Engineer: The target is a bacterial SCP2 domain-containing protein: MPAYLTPEWFSAADSALRADATLRTASLNSTLILQQTVRCDDETITWHIRLENGSVSLHVGAAENPTVAFSCDRSIADAIHIGLISAQAAFMSGNLQLGGDVSALISNGELFAGLGDALAALR

The starting binder is a nanobody, numbered sequentially along its chain: QVQLQESGGGLVQAGGSLRLSCAASGNGVSKYNMGWYRQAPGKEREFVAGIKRDITVYADSVKGRFTISRDNAKNTVYLQMNSLKPEDTAVYYCAAYDPDAGIFYWGQGTQVTVSS

Backbone model:
Amino acid sequence: MPAYLTPEWFSAADSALRADATLRTASLNSTLILQQTVRCDDETITWHIRLENGSVSLHVGAAENPTVAFSCDRSIADAIHIGLISAQAAFMSGNLQLGGDVSALISNGELFAGLGDALAALR
Amino acid sequence: QVQLQESGGGLVQAGGSLRLSCAASGNGVSKYNMGWYRQAPGKEREFVAGIKRDITVYADSVKGRFTISRDNAKNTVYLQMNSLKPEDTAVYYCAAYDPDAGIFYWGQGTQVTVSS
């Protein structure tokens, strides 16, 4: 398994997302750009997942107009990645910040759960 | 449900050490992911350290100074705090995270005060 948030991990994550038939089907009816930002000591790591027109892909770097944006410290990103806590639990405890169109998050809850499931194999 | 009782807080000079303990009781305590959070006056509660089986995660501000450990036979989680700084002053909370239910159970907290 590639180490979390390395170039190798991002490549594997993009491949896993593209290969997931359930996500591809869901992307026919949704247009979403989901951005994540992880704060490290002196830098940040940003990537976004684009769902549109039957395509799901991961891109390193910020999107111009993300639909929903998440941000947290590296320790929280690691905790979520290993399953110590969920993203929802991190948000409810004040350790994960949420921005953008919250109604899109609510309306697409199952799609967001599916994204997490598709990436769980990379743990 | 799980019940959590913290102990070991107190007043210590900068550079000193403390060991916090969290005794867990209740049904199925071995399944929980355990952690320590802290809250300084006027600030939000922040993650300090967590443990899932043998895997540990630390906030960057405490790495190298704090160690989380777990004694499953005693249902107790520890936080060894070395090289304490005044900015470590906070109420420290033990937390048990139920990965199946997606909820936290919290202790009542123990005060740690680090003087200059």

Analyst: All structures and binding effects here are model predictions, not experimental findings.

Engineer: The binder's Ile103, in CDR3, has no steady contact with the target. So if I introduce I103T, does predicted binding go down?

Analyst: No, it holds steady. Threonine makes no steady contact either, so trading a hydrophobic side chain for a smaller, polar one probably matters little here. The starting design remains the baseline.

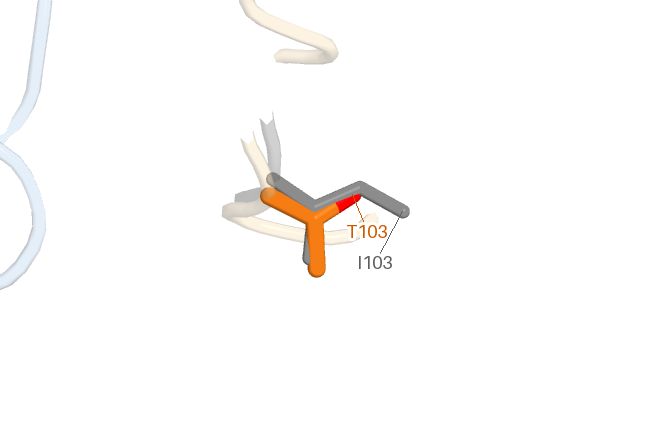
Close-up of I103T, with the old side chain gray and the new one orange; target residues, blue in these views, are too distant to be drawn here. Only one of the repeated predictions is pictured each time, with dashes for its possible hydrogen bonds; some don't hold up in repeat predictions, and the text doesn't count them.

Engineer: Tyr97, also in CDR3, packs against the target's Leu84, Ile85 and Ala89 and hydrogen-bonds to Ser86, including its backbone. Is binding diminished in the Y97L variant?

Analyst: Yes, greatly diminished in the prediction, so Tyr97 stays. The variant has no reliable bound pose. Leucine is hydrophobic but lacks the ring and hydroxyl, which suggests this spot needs tyrosine's reach, its hydrogen bonding or both.

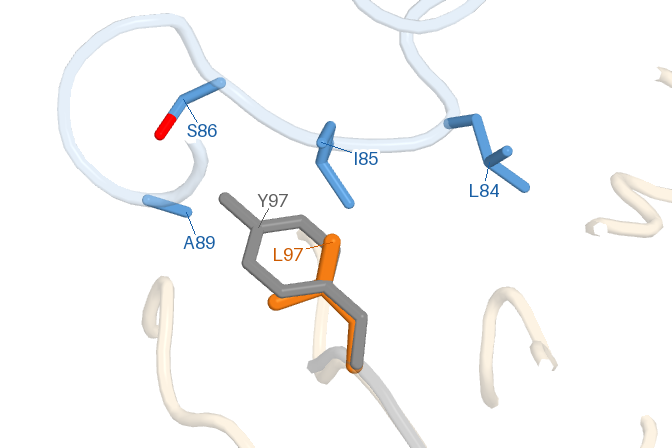
Y97L laid onto the baseline pose, with target residues Leu84, Ile85, Ser86 and Ala89.

Engineer: Ile51, in the binder's CDR2, only grazes the target's Leu84. Does I51T reduce affinity?

Analyst: Yes, predicted affinity falls sharply, and the swap is dropped. No convincing complex emerges. Such a faint contact doesn't explain the loss. Isoleucine here often faces a nanobody's core, so it may support the shape of CDR2.

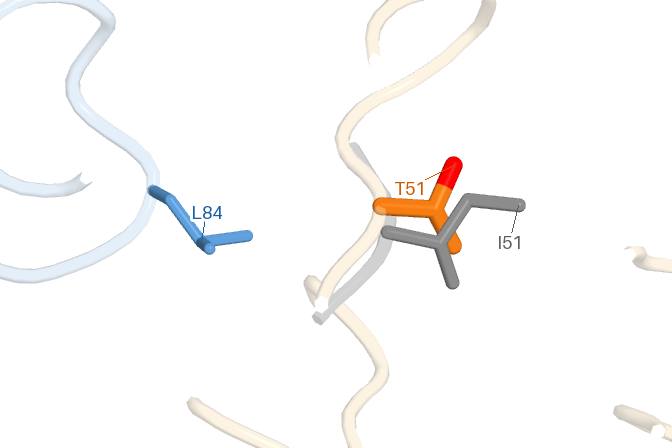
Close-up of I51T with the target's Leu84.

Engineer: Val57, in CDR2, rests against the target's Ser75 and Ile82. Might the V57K variant be expected to bind more poorly?

Analyst: Yes, much poorer binding is expected, so valine stays. The model cannot place this variant with confidence. A long, charged lysine probably fits badly where compact valine meets the target's helix.

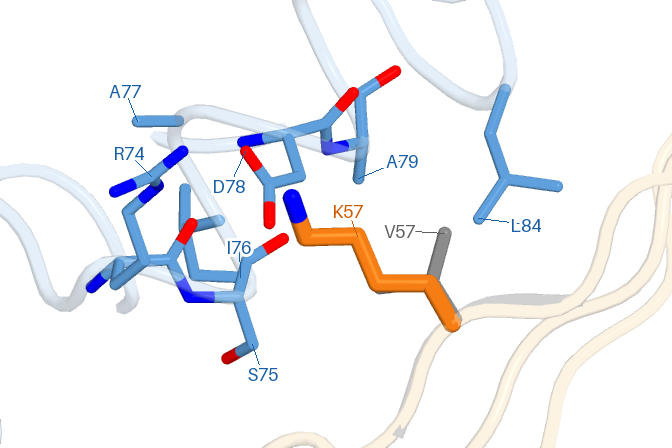
V57K laid onto the baseline pose, with target residues including Ser75, Asp78, Ala79 and Leu84.

Engineer: Arg53, in CDR2, has no lasting contact with the target. If I reverse its charge with R53E, does predicted binding go down?

Analyst: No, it goes up, and R53E joins the baseline. Glutamate makes no lasting contact either, and the binder's Tyr97 loses its hydrogen bond to the backbone of the target's Ser86. The contacts don't explain the gain. A shift in the loop's charge or shape is one possibility.

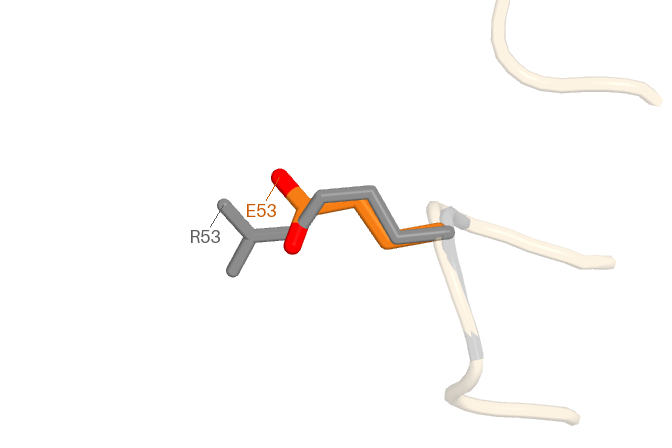
Close-up of R53E, with no target residue near enough to be drawn.

Engineer: Asn33, in CDR1, hydrogen-bonds to the backbone of the target's Gly83 and Leu84, and packs against Leu84. Is binding diminished in the N33Y variant?

Analyst: Yes, the predicted loss is large, and Asn33 stays. No dependable pose is found. Asparagine's small amide suits close pairing with an exposed backbone, and a bulky tyrosine probably cannot make the same bonds in that space.

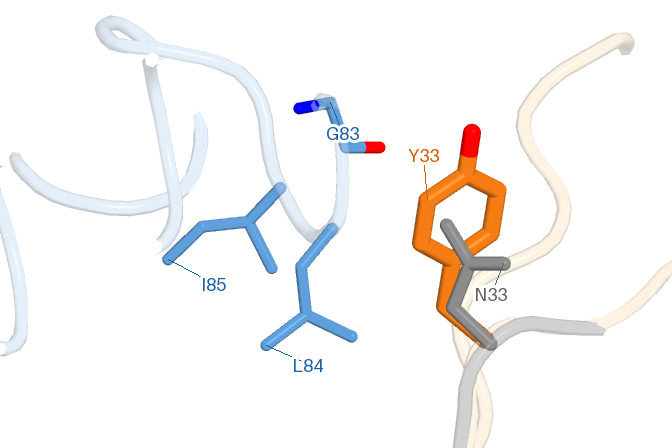
N33Y laid onto the baseline pose, with target residues Gly83, Leu84 and Ile85.

Engineer: In this baseline, the binder's Val57 lies against the target's Ser75 and Leu84. Does V57L reduce affinity?

Analyst: Yes, modelled affinity decreases steeply, so the baseline is unchanged. The binding pose becomes uncertain. Leucine is uncharged, so lysine's charge is unlikely to be the whole story. Leucine is longer than valine and branches farther from the backbone, which suggests shape matters.

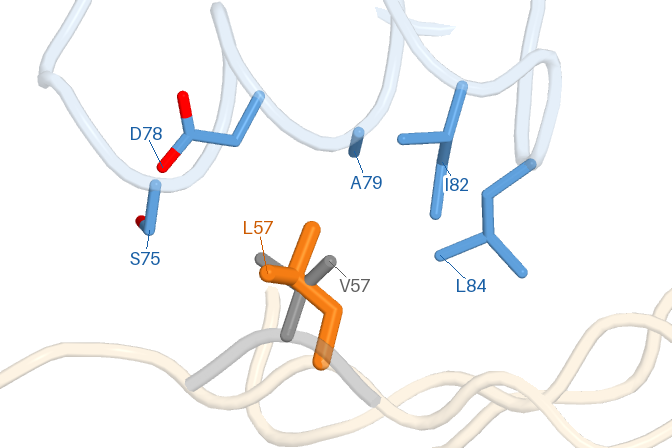
Close-up of V57L with target residues Ser75, Asp78, Ala79, Ile82 and Leu84.

Engineer: Ile55, in CDR2, packs against the target's Ile82. Might the I55Q variant be expected to bind more poorly?

Analyst: No, it should bind better, and I55Q is carried forward alongside R53E. Glutamine still packs against Ile82, so no new partner accounts for the gain. Its methylene groups may preserve the contact while its amide sits more comfortably in water.

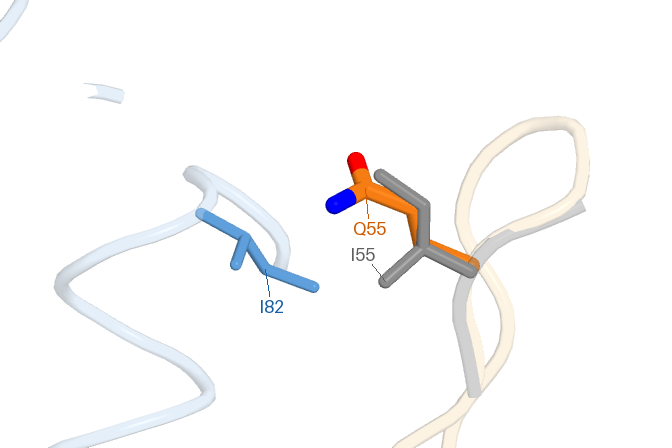
Close-up of I55Q with the target's Ile82.

Engineer: The binder's Val57 now touches the target's Ser75, Ile82 and Leu84. If I introduce V57S, does predicted binding go down?

Analyst: Yes, it drops a long way, and valine is kept. Again the complex has no trustworthy pose. Serine is small enough that crowding is unlikely, but it probably leaves the space beside those hydrophobic target residues poorly filled.

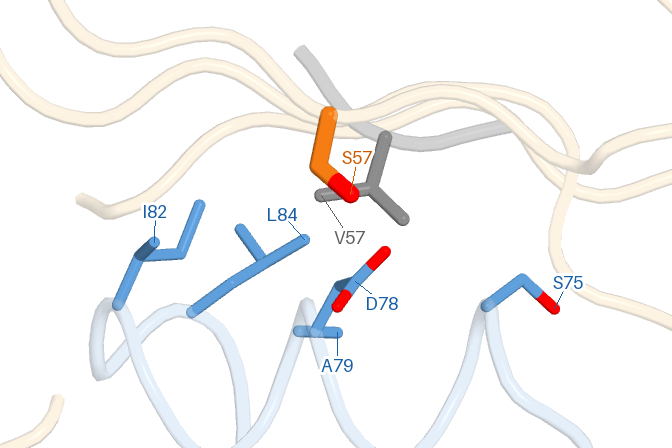
Close-up of V57S with target residues Ser75, Asp78, Ala79, Ile82 and Leu84.

Engineer: The binder's Tyr97 still packs against the target's Leu84, Ile85 and Ala89 and hydrogen-bonds to Ser86. Is binding diminished in the Y97T variant?

Analyst: Yes, predicted binding is diminished, so tyrosine stays. Threonine keeps only the Ile85 contact. The binder's Pro99 also comes to rest on Ile85, while its Phe47 loses contact with the target's Leu84. Threonine has a hydroxyl, but is probably too short to bond with Ser86 or span the patch.

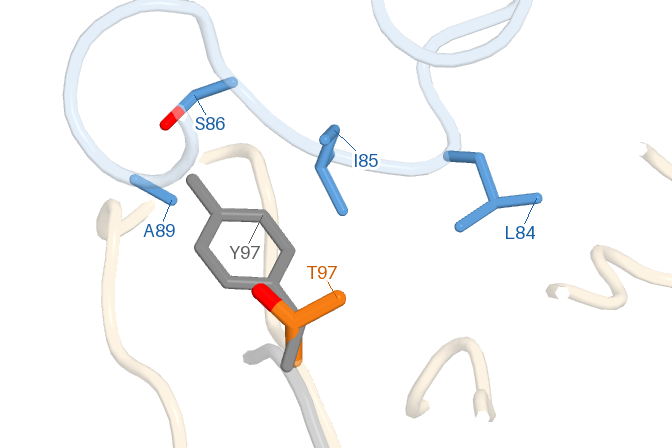
Close-up of Y97T with target residues Leu84, Ile85, Ser86 and Ala89.

Engineer: Phe104, in CDR3, packs against the target's Ile85, Ala89 and Ser93. Does F104M reduce affinity?

Analyst: No, predicted affinity increases, and F104M enters the baseline. Yet methionine only brushes Ile85 and Ala89, and the binder's Phe47 loses its packing against the target's Leu84. The contacts don't account for the improvement. Perhaps a flexible side chain lets CDR3 settle more easily than a rigid ring does.

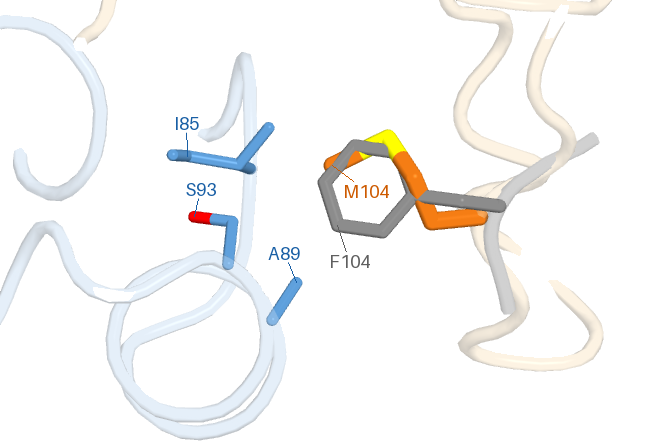
Close-up of F104M with target residues Ile85, Ala89 and Ser93.

Engineer: With Met104 in place, the binder's Tyr97 packs against the target's Ile85 and Ala89 and hydrogen-bonds to Ser86. Might Y97L be expected to bind more poorly in this setting?

Analyst: Yes, far poorer binding is expected, and Tyr97 is retained. Leucine touches only Ile85. The binder's Met104 now packs against the target's Ala89, but that apparently doesn't compensate. Both leucine and threonine lose the Ser86 bond and the reach to Ala89, so these swaps can't tell us which matters more.

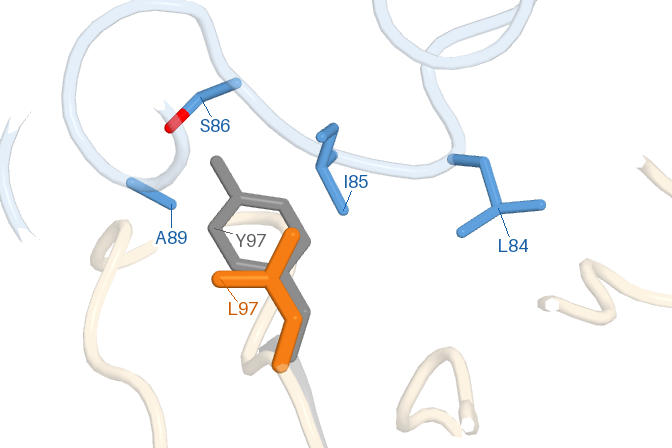
Close-up of Y97L with target residues Leu84, Ile85, Ser86 and Ala89.

Engineer: The binder's Val57 now packs against just the target's Ser75. If I introduce V57T, does predicted binding go down?

Analyst: Yes, it drops heavily, so the baseline stands. The model finds no pose it is sure of. Threonine has nearly valine's shape, with a hydroxyl replacing one methyl group. That suggests the site needs nonpolar character as well as the right size.

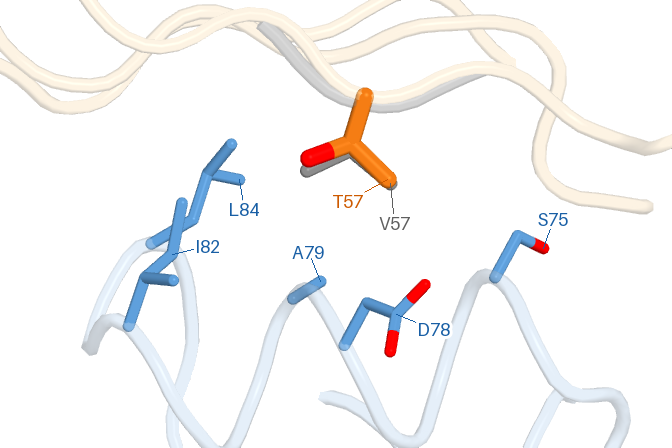
V57T laid onto the baseline pose, with target residues Ser75, Asp78, Ala79, Ile82 and Leu84.

Engineer: Gly50, in CDR2, makes only glancing contact with the target's Leu84. Is binding diminished in the G50R variant?

Analyst: Yes, severely diminished in the prediction, and glycine stays. No credible bound arrangement appears. Having no side chain, glycine may leave the room that Leu84 needs, and a large, charged arginine would likely crowd it.

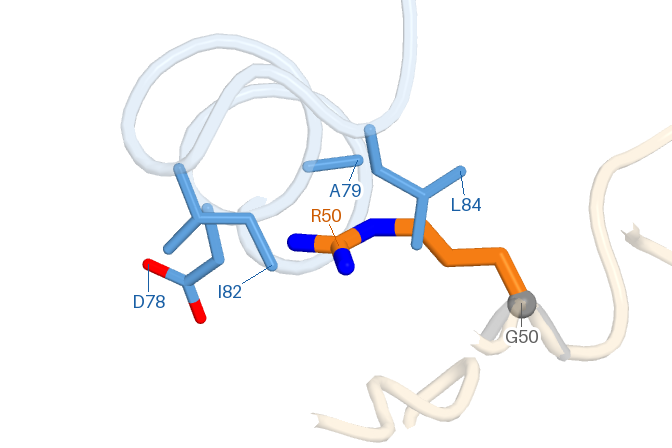
G50R laid onto the baseline pose, with target residues Asp78, Ala79, Ile82 and Leu84.

Engineer: Tyr58, in CDR2, just skims the target's Ser75. Does Y58R reduce affinity?

Analyst: No, predicted affinity seems steady, and the baseline keeps tyrosine. Arginine skims Ser75 in the same way. The side chain probably points away from the interface, where a charge is easily accommodated.

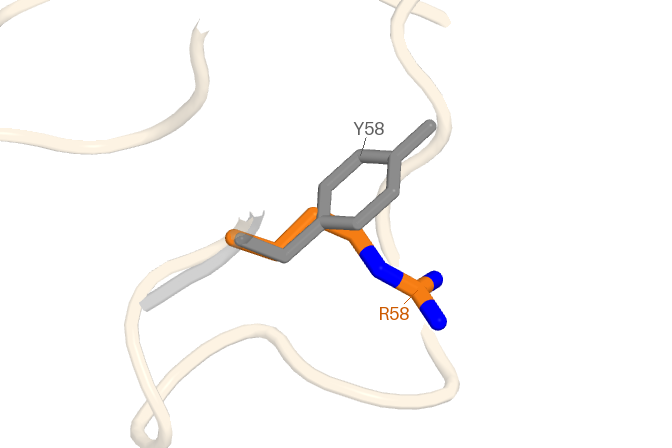
Close-up of Y58R, with no target residue near enough to be drawn.

Engineer: Y58F removes only the hydroxyl from that same binder tyrosine beside the target's Ser75. Might this variant be expected to bind more poorly?

Analyst: No, predicted binding is similar, and the swap isn't adopted. Phenylalanine keeps the faint Ser75 contact. Taken with the arginine result, this suggests neither the hydroxyl nor the ring contributes much.

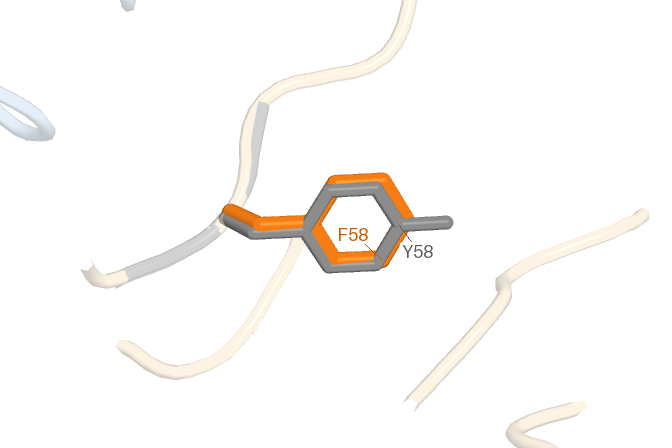
Close-up of Y58F, with no target residue in drawing range.

Engineer: Lys52, in CDR2, hydrogen-bonds to the backbone of the target's Ile82 and packs against Leu84, while sitting near the target's Arg123, another positive charge. If I introduce K52N, does predicted binding go down?

Analyst: Yes, it drops, so lysine stays. Asparagine removes the like-charge pairing, but loses the hydrogen bond and only lightly touches Ile82 and Leu84. Lysine's long chain and terminal amine appear to give more than any repulsion costs.

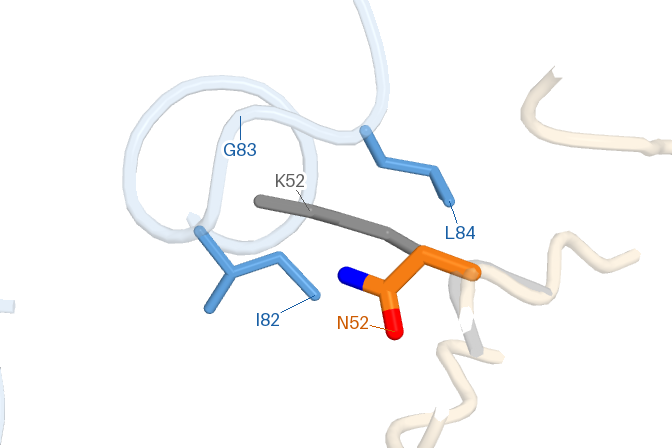
Close-up of K52N with target residues Ile82, Gly83 and Leu84.

Engineer: The binder's Val57 still rests against the target's Ser75. Is binding diminished in the V57M variant?

Analyst: Yes, the computed loss is large, and valine remains. The pose is again unresolved. Methionine is nonpolar and flexible, but longer. With lysine, leucine, serine and threonine also faring badly, the likely requirement is a side chain both compact and nonpolar.

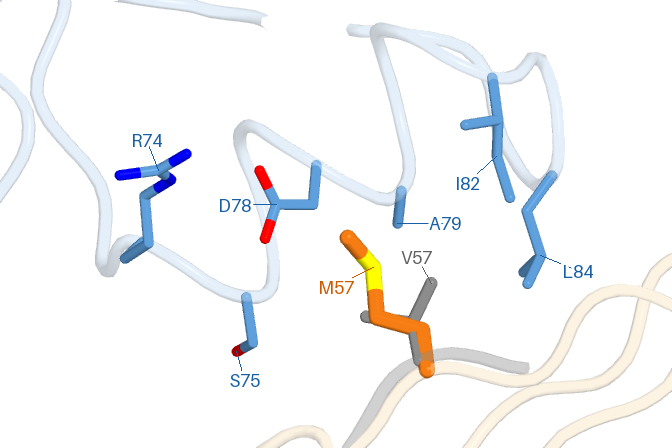
V57M laid onto the baseline pose, with target residues including Ser75, Ala79, Ile82 and Leu84.

Engineer: Which design comes out best overall?

Analyst: The one carrying R53E/I55Q/F104M. It is predicted to bind far better than the starting design, with a confidently modelled interface.

Its sequence is: QVQLQESGGGLVQAGGSLRLSCAASGNGVSKYNMGWYRQAPGKEREFVAGIKEDQTVYADSVKGRFTISRDNAKNTVYLQMNSLKPEDTAVYYCAAYDPDAGIMYWGQGTQVTVSS

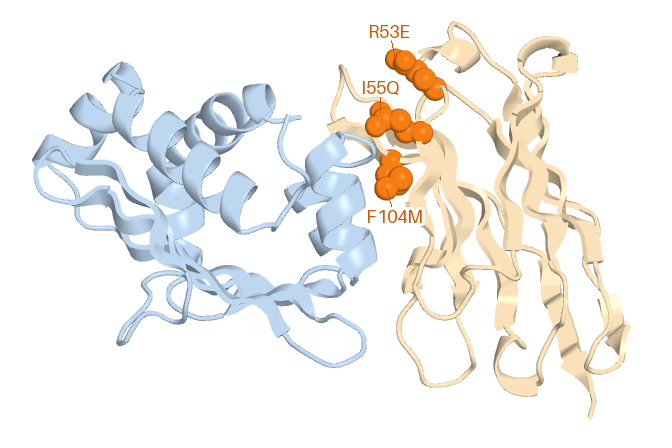
The whole final complex, with the target pale blue, the binder pale orange and side chains that differ from the start as orange spheres.

Engineer: What does this target want from a binder?

Analyst: The predictions favor a close fit to the target's stretch from Ile82 to Ser86 and the helix holding Ser75. On the binder, that means Asn33's small amide for the backbone of Gly83 and Leu84, and Lys52's long reach to the backbone of Ile82. It also means Tyr97's ring and hydroxyl for Ile85, Ala89 and Ser86, and compact, nonpolar Val57 against Ser75. The binder's Gly50 and Ile51 seem worth keeping despite their faint contacts.

The binder's framework contributes too. Phe47 packs against the target's Ser75 and Ile76 and makes a backbone hydrogen bond to Asn95, Trp106 packs against the target's Ser93, and Asp60 lies against the like-charged target residue Asp41. No swap tests those three.

The predicted gains come from the binder's less constrained positions: glutamate at 53, glutamine at 55 and methionine at 104, none of which adds a target contact. Positions 58 and 103 tolerate the swaps tried. The predictions argue against bulk at 33 or 50, shorter side chains at 52 or 97, threonine at 51, and anything longer or more polar than valine at 57.